User: The target is an acylphosphatase from Caldilineae: MSQDATQSPGTSNDARLEARIYGRVQGVGFRYFVLEQAQTLRLTGTVRNVYFPRRMVEVVAEGPRPQLEQFLRALHRGPSMARVEQVDVQWSAARNEFSSFRIV

The starting nanobody is: QVQLQESGGGLVQAGGSLTLSCAVSGLDSSIQVVGWFRQAPGKEREFVAAINFLLEITYYTDSVKGRFTISRDNAKNTVFLQMNSLKPEDTAVYYCAATAPGRIPSRPRLRDFSYWGQGTQVTVSS

Predicted complex (target, then binder):
Amino acid sequence: MSQDATQSPGTSNDARLEARIYGRVQGVGFRYFVLEQAQTLRLTGTVRNVYFPRRMVEVVAEGPRPQLEQFLRALHRGPSMARVEQVDVQWSAARNEFSSFRIV
Amino acid sequence: QVQLQESGGGLVQAGGSLTLSCAVSGLDSSIQVVGWFRQAPGKEREFVAAINFLLEITYYTDSVKGRFTISRDNAKNTVFLQMNSLKPEDTAVYYCAATAPGRIPSRPRLRDFSYWGQGTQVTVSS
């Protein structure tokens, strides 16, 4: 009884996005916005405020590249009270580090 | 290495049209914002237009809105500036520029751009 394993799901679809988000992005519900977007898109990872040396929101997310691109567009918009001035991103292969998406 | 090559400059009569092209190569899969700046004699380099590939948003300085259109060919990583209704005050050297890989400003400014082409002259005669 042969079983044919023709495709590994983690090698062609999954990427890792690291994003640093600058602007008026703290105290405006940004992290909860990020969490909701990540859950809707079924992404794993983390979001946190960073205060030093420069205030920003840091996001690490893993999942399929198309969903991560949709997610990045959402990060650049932000919630209504935010004013995103710049997003710095780094792309890499997924490391499969996360089982959920969390605020940390 | 990111490389930018402009083409399409030249002499045109006022009211005419011209299309500039910018071929972007190198680390082009991670470049998200490409734009055009211009510098007239005796003036500082000024922003003209930019396109954000991720957000699919275009930006224009006020003096070119409605006359200039920035676009790209997704397959070739080429960015175009269609310039219509040209005026003598549009005379300048036009530079293509790109932000550093991974840098995605919401409103592109001169200091956000790290890679520059050599420039192409556009001259608009009256």

Where do they meet?

Advisor: At a target helix bearing R65, E69, L72, R73 and H76, and the neighboring strand, from V84 to W91. With each chain numbered sequentially, the binder's L54 and L55 in CDR2 rest on the helix, while G102, I104 and S106 in CDR3 form backbone hydrogen bonds along the strand. All structures and binding outcomes here are computed predictions, with nothing measured.

User: What does G102S+R103Y+S106D do to the starting binder?

Advisor: The predicted effect is strongly negative, and no reliable binding arrangement emerges. Originally, G102 pairs with the backbone of target V89, R103 forms a salt bridge with D88, and S106 hydrogen-bonds to V84 and E85. Tyrosine cannot make that salt bridge, and aspartate brings negative charge near E85. Either could hurt, but the mutations aren't separated.

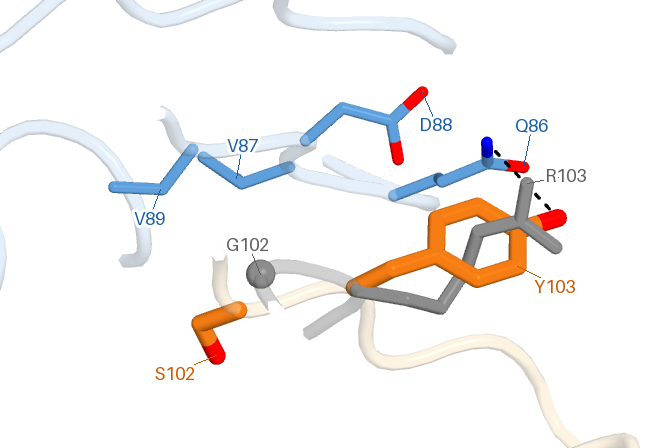
Binder mutations R103Y and G102S beside target Q86, V87, D88 and V89, with old side chains gray, new ones orange and target residues blue. The close-ups each come from a single predicted structure, whose polar contacts are dashed; the discussion ignores those that don't recur across predictions.

User: How about I104L+S106M+D112L?

Advisor: This design ranks far worse than the start, with no dependable placement. Binder I104 nestles among target L72, H76, V87 and V89, and leucine, though equally greasy, branches differently. Methionine removes the hydroxyl of S106, while D112 only grazes target Q86. I suspect the first two mutations more.

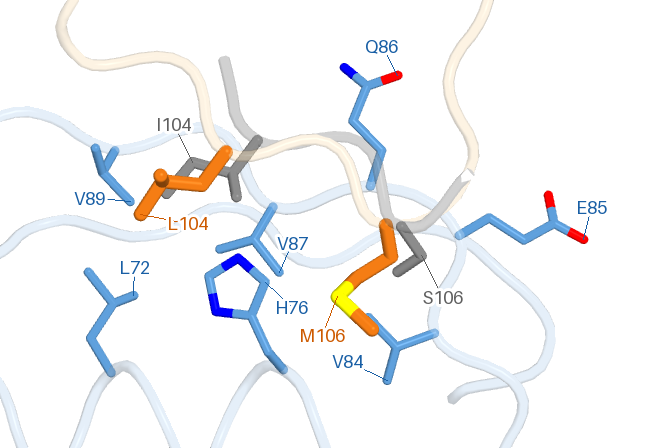
I104L and S106M near target L72, H76, V84 to V87, and V89.

User: And L55E+I104K+P105R?

Advisor: Predicted binding is greatly reduced, and the binder's position is uncertain. L55 lies against target R73 and H76, and P105 skims H76, E85 and Q86. All three mutations replace nonpolar side chains with charged ones. Lysine at 104 looks especially costly, as it would have to shed water in largely hydrophobic surroundings.

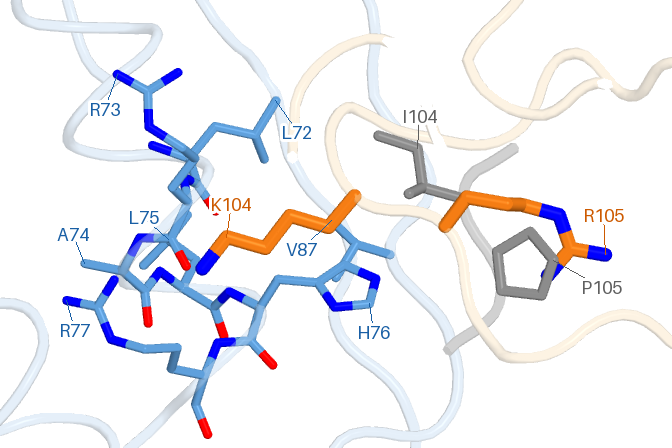
I104K and P105R overlaid on the earlier design's pose, near target L72 to R77 and V87.

User: What happens with S106W?

Advisor: It is predicted to destabilize the complex severely, leaving no trustworthy arrangement. The binder's serine bonds to the backbone of target V84 through its side chain and to E85 through its own backbone. Tryptophan lacks the hydroxyl and is much larger, so it probably cannot preserve that close fit.

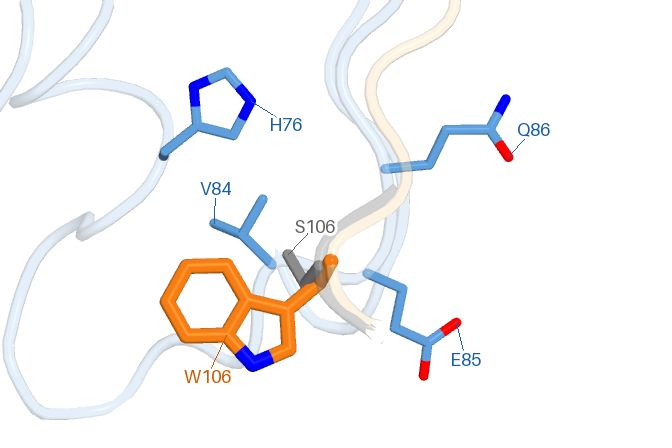
S106W beside target H76, V84, E85 and Q86.

User: What about N52F+L54R+P105A?

Advisor: The combination is computed to be highly unfavorable, with no convincing docking. Binder N52 has no lasting target contact and P105 only slight ones, but L54 leans on target L72 and R73. An arginine there could repel R73, although the other mutations might also reshape their loops.

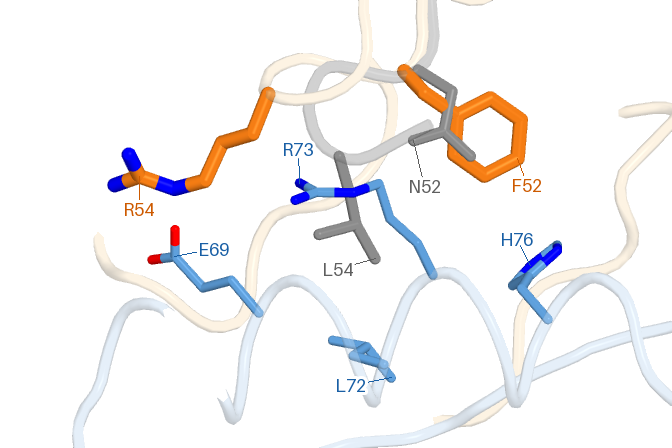
L54R and N52F superimposed on the earlier design's pose, with target E69, L72, R73 and H76.

User: How does L55F+G102L+S106D fare?

Advisor: It ranks far below the start, still the running best, and cannot be placed reliably. Phenylalanine enlarges the side chain facing target R73 and H76, leucine may restrict the backbone that pairs with V89, and aspartate again replaces the serine beside E85. Their individual effects are unknown.

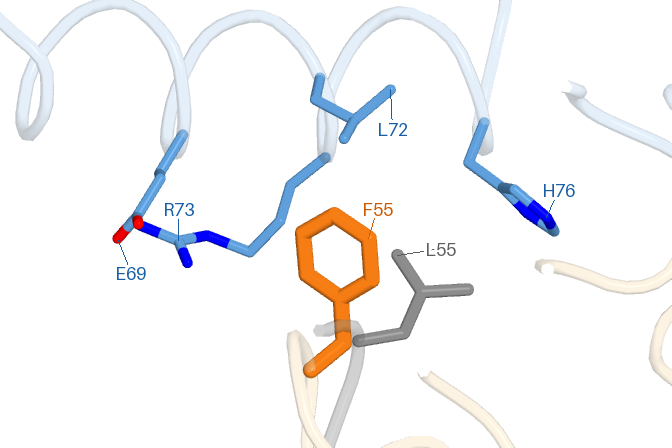
L55F laid onto the earlier design's pose, near target E69, L72, R73 and H76.

User: What does Q32R do in CDR1?

Advisor: Predicted binding is improved, and this becomes the running best. The binder's glutamine has no steady target contact, whereas the longer, positive arginine forms a salt bridge with target E69. Binder L54 also gains contact with H76. These gains apparently outweigh having the target's positive R65 nearby.

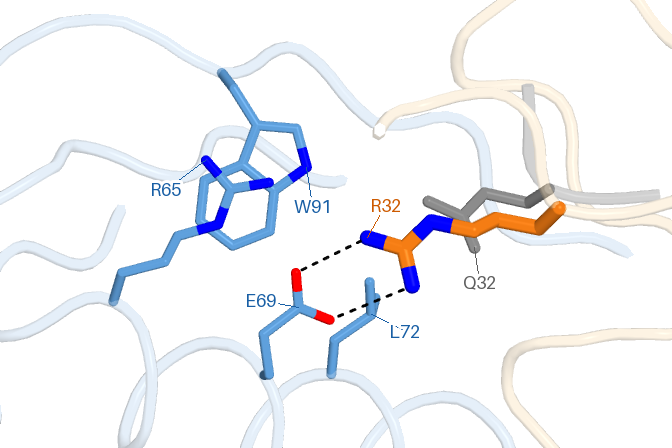
Q32R with target R65, E69, L72 and W91.

User: Building on that, what about L54V+R103Y+S106R?

Advisor: The predicted effect is negative. The shorter V54 keeps target R73 and H76 but loses L72, and Y103 only brushes E85 and Q86. R106 gives up serine's hydrogen bonds and sits against the target's like-charged R83. The whole binder shifts: R32 leaves E69 for H76 and V87, and G102 no longer pairs with V89. These mutations are dropped.

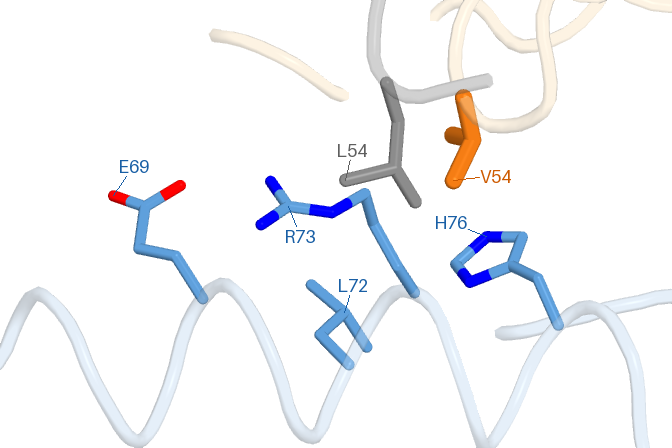
L54V near target E69, L72, R73 and H76.

User: And S29D+R103L+I104R?

Advisor: This is predicted to destabilize the complex greatly relative to the running best, and its geometry is unresolved. Binder S29 hardly reaches target R65, and R103 rests on Q86. I104R puts a long, charged side chain where isoleucine fits against H76 and V89, making it a plausible but unproven culprit.

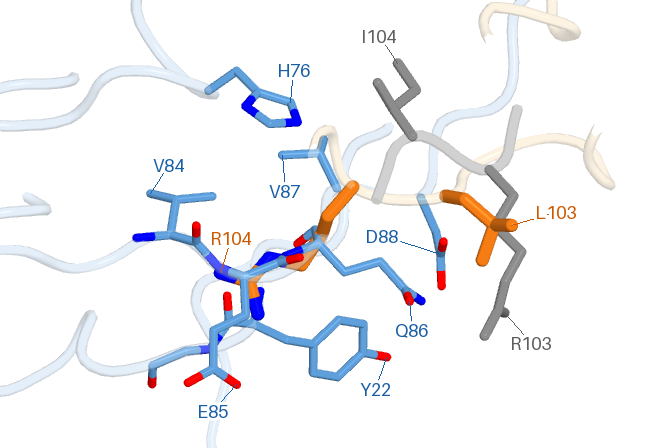
I104R and R103L overlaid on the earlier design's pose, with target Y22, G23, H76 and V84 to D88.

User: How does I104F compare?

Advisor: It ranks far worse, with no credible placement. Isoleucine touches target H76 and V89 while its backbone hydrogen-bonds to H76 and V87. Phenylalanine is also hydrophobic, so shape seems to matter: isoleucine is compact and branched near the backbone, which suits strand pairing.

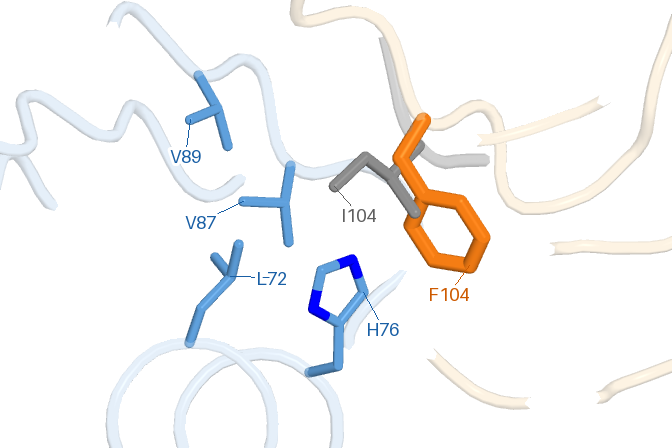
I104F among target L72, H76, V87 and V89.

User: What comes of L55R+G102L+S106N?

Advisor: Predicted binding is sharply reduced, and no arrangement is well supported. Arginine replaces a leucine resting on target H76, near the positive R73. The other mutations alter residues bonded to the target strand at V89, V84 and E85. Asparagine can donate hydrogen bonds too, but its reach differs from serine's. Any of these could contribute.

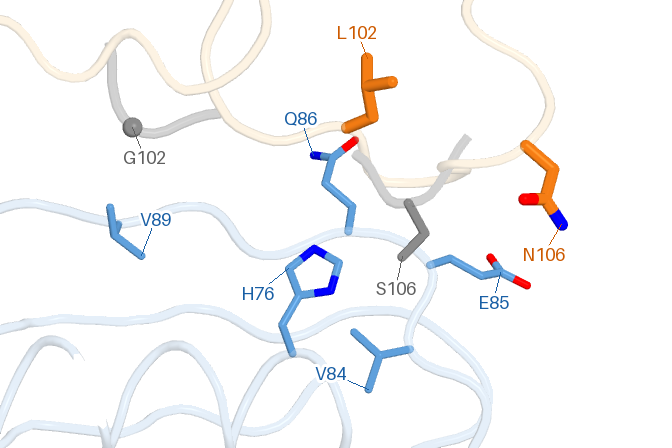
G102L and S106N placed on the earlier design's pose, beside target H76, V84, E85, Q86 and V89.

User: What about S30Y in CDR1?

Advisor: It is computed to be unfavorable compared with the running best. The binder's serine just grazes target W91, while tyrosine lies against it and hydrogen-bonds to R65. However, binder L54 loses contact with H76. That loss may offset the gains, though the contacts don't clearly explain the result.

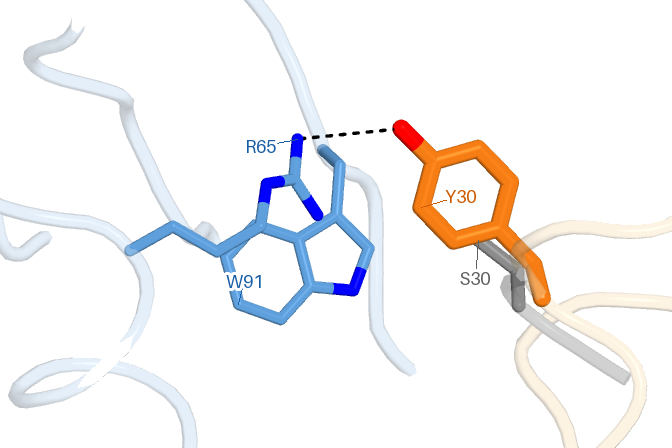
S30Y with target R65 and W91.

User: And S30Y+V34I+R103V?

Advisor: The predicted effect is positive, so all three mutations join Q32R in the running best. Here binder Y30 hydrogen-bonds to target E69 and settles against E69, L72, V89 and W91, which suits a broad ring with a polar tip. V103 retains the Q86 contact, and I34, like valine before it, makes no steady target contact. R32 loses its salt bridge, and I104 its hydrogen bond to H76. Since S30Y alone ranks worse, one or both partners may help seat the tyrosine.

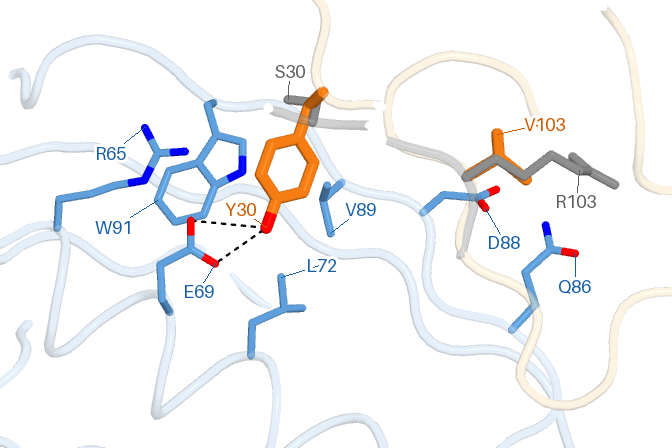
S30Y and R103V with target R65, E69, L72, Q86, D88, V89 and W91.

User: What does L110K do to that design?

Advisor: It ranks far worse. Neither residue at this CDR3 position holds a target contact, yet binder Y30 loses its hydrogen bond to E69 and its contact with E69 and L72. Perhaps leucine supports the loop's fold in a way charged lysine cannot.

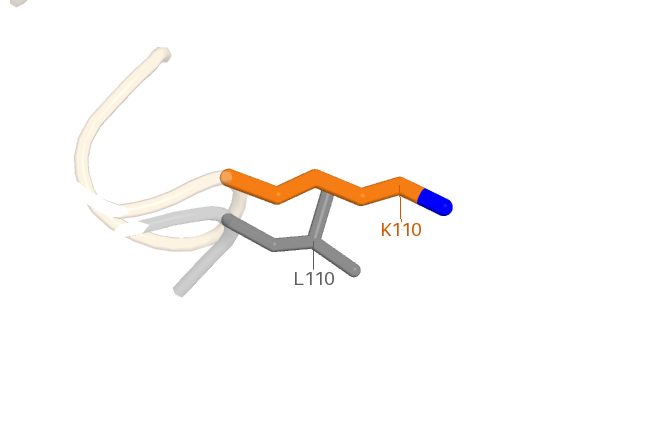
L110K, with no target residue close enough to draw.

User: And A100S?

Advisor: Predicted binding is greatly reduced relative to the running best. Neither alanine nor serine steadily touches the target. Binder R32 regains its E69 salt bridge, and I104 regains L72 and its hydrogen bond to H76, but Y30 lets go of E69 and L72. The added hydroxyl may disturb the base of CDR3, though the contacts alone don't explain so large a drop.

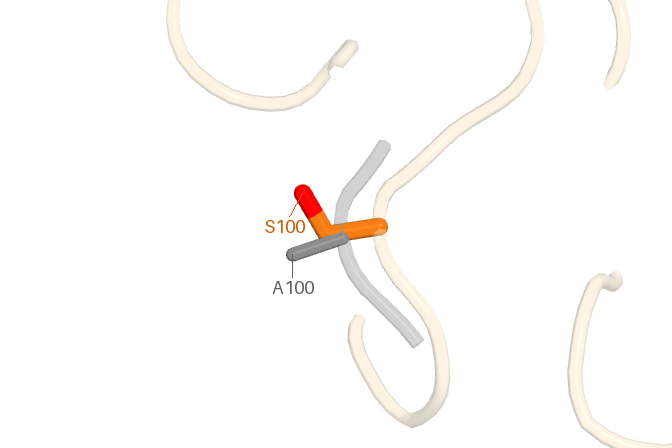
A100S, with no target residue near enough to appear.

User: How about T99I+S106V+D112N?

Advisor: This design is computed to be unfavorable, so the running best stays. Binder position 99 remains out of steady contact, and 112 still skims target Q86. V106 touches V84 and E85 and keeps the backbone bond to E85, but has no hydroxyl to bond with V84. Y30 moves from E69 and L72 to R65, while R32 recovers its salt bridge. The serine's lost bond and the displaced tyrosine may both matter.

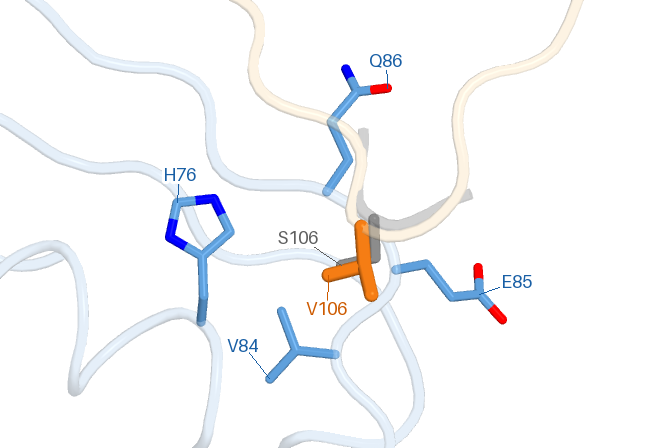
S106V beside target H76, V84, E85 and Q86.

User: Which design is best overall?

Advisor: The one carrying S30Y+Q32R+V34I+R103V. It ranks far better than the start, although its predicted interface is only moderately confident.

Its sequence is: QVQLQESGGGLVQAGGSLTLSCAVSGLDSYIRVIGWFRQAPGKEREFVAAINFLLEITYYTDSVKGRFTISRDNAKNTVFLQMNSLKPEDTAVYYCAATAPGVIPSRPRLRDFSYWGQGTQVTVSS

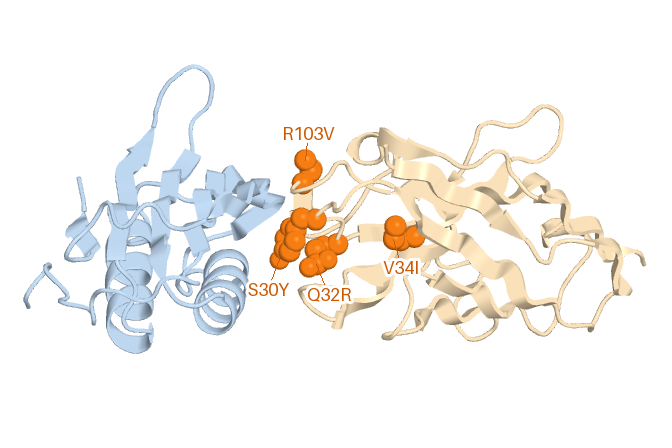
The final complex, with the target pale blue, the binder pale orange and the side chains that differ from the start as orange spheres.

User: What does this target want from a binder?

Advisor: The predictions favor a CDR3 that pairs with the target strand: G102 with V89, I104 with V87, and S106 with E85. They favor compact, branched isoleucine at 104 and a small hydroxyl at 106 reaching V84. Phenylalanine at 104 or tryptophan at 106 is enough to cause a large predicted loss. The evidence for glycine at 102 comes only from combined mutations, as does that for leucines at 54 and 55 against the helix. Valine serves at 103, so the starting salt bridge to D88 appears dispensable.

In CDR1, the predictions favor tyrosine at 30 when it bonds to target E69 and covers L72, V89 and W91, as it does alongside I34 and V103. Arginine at 32 is favorable when introduced, though the best design lacks its salt bridge.

They disfavor designs that put charge in place of the hydrophobic contacts at 54, 55 or 104. They also favor keeping A100 and L110 nonpolar, since even without touching the target, these residues seem to help position the ones that do.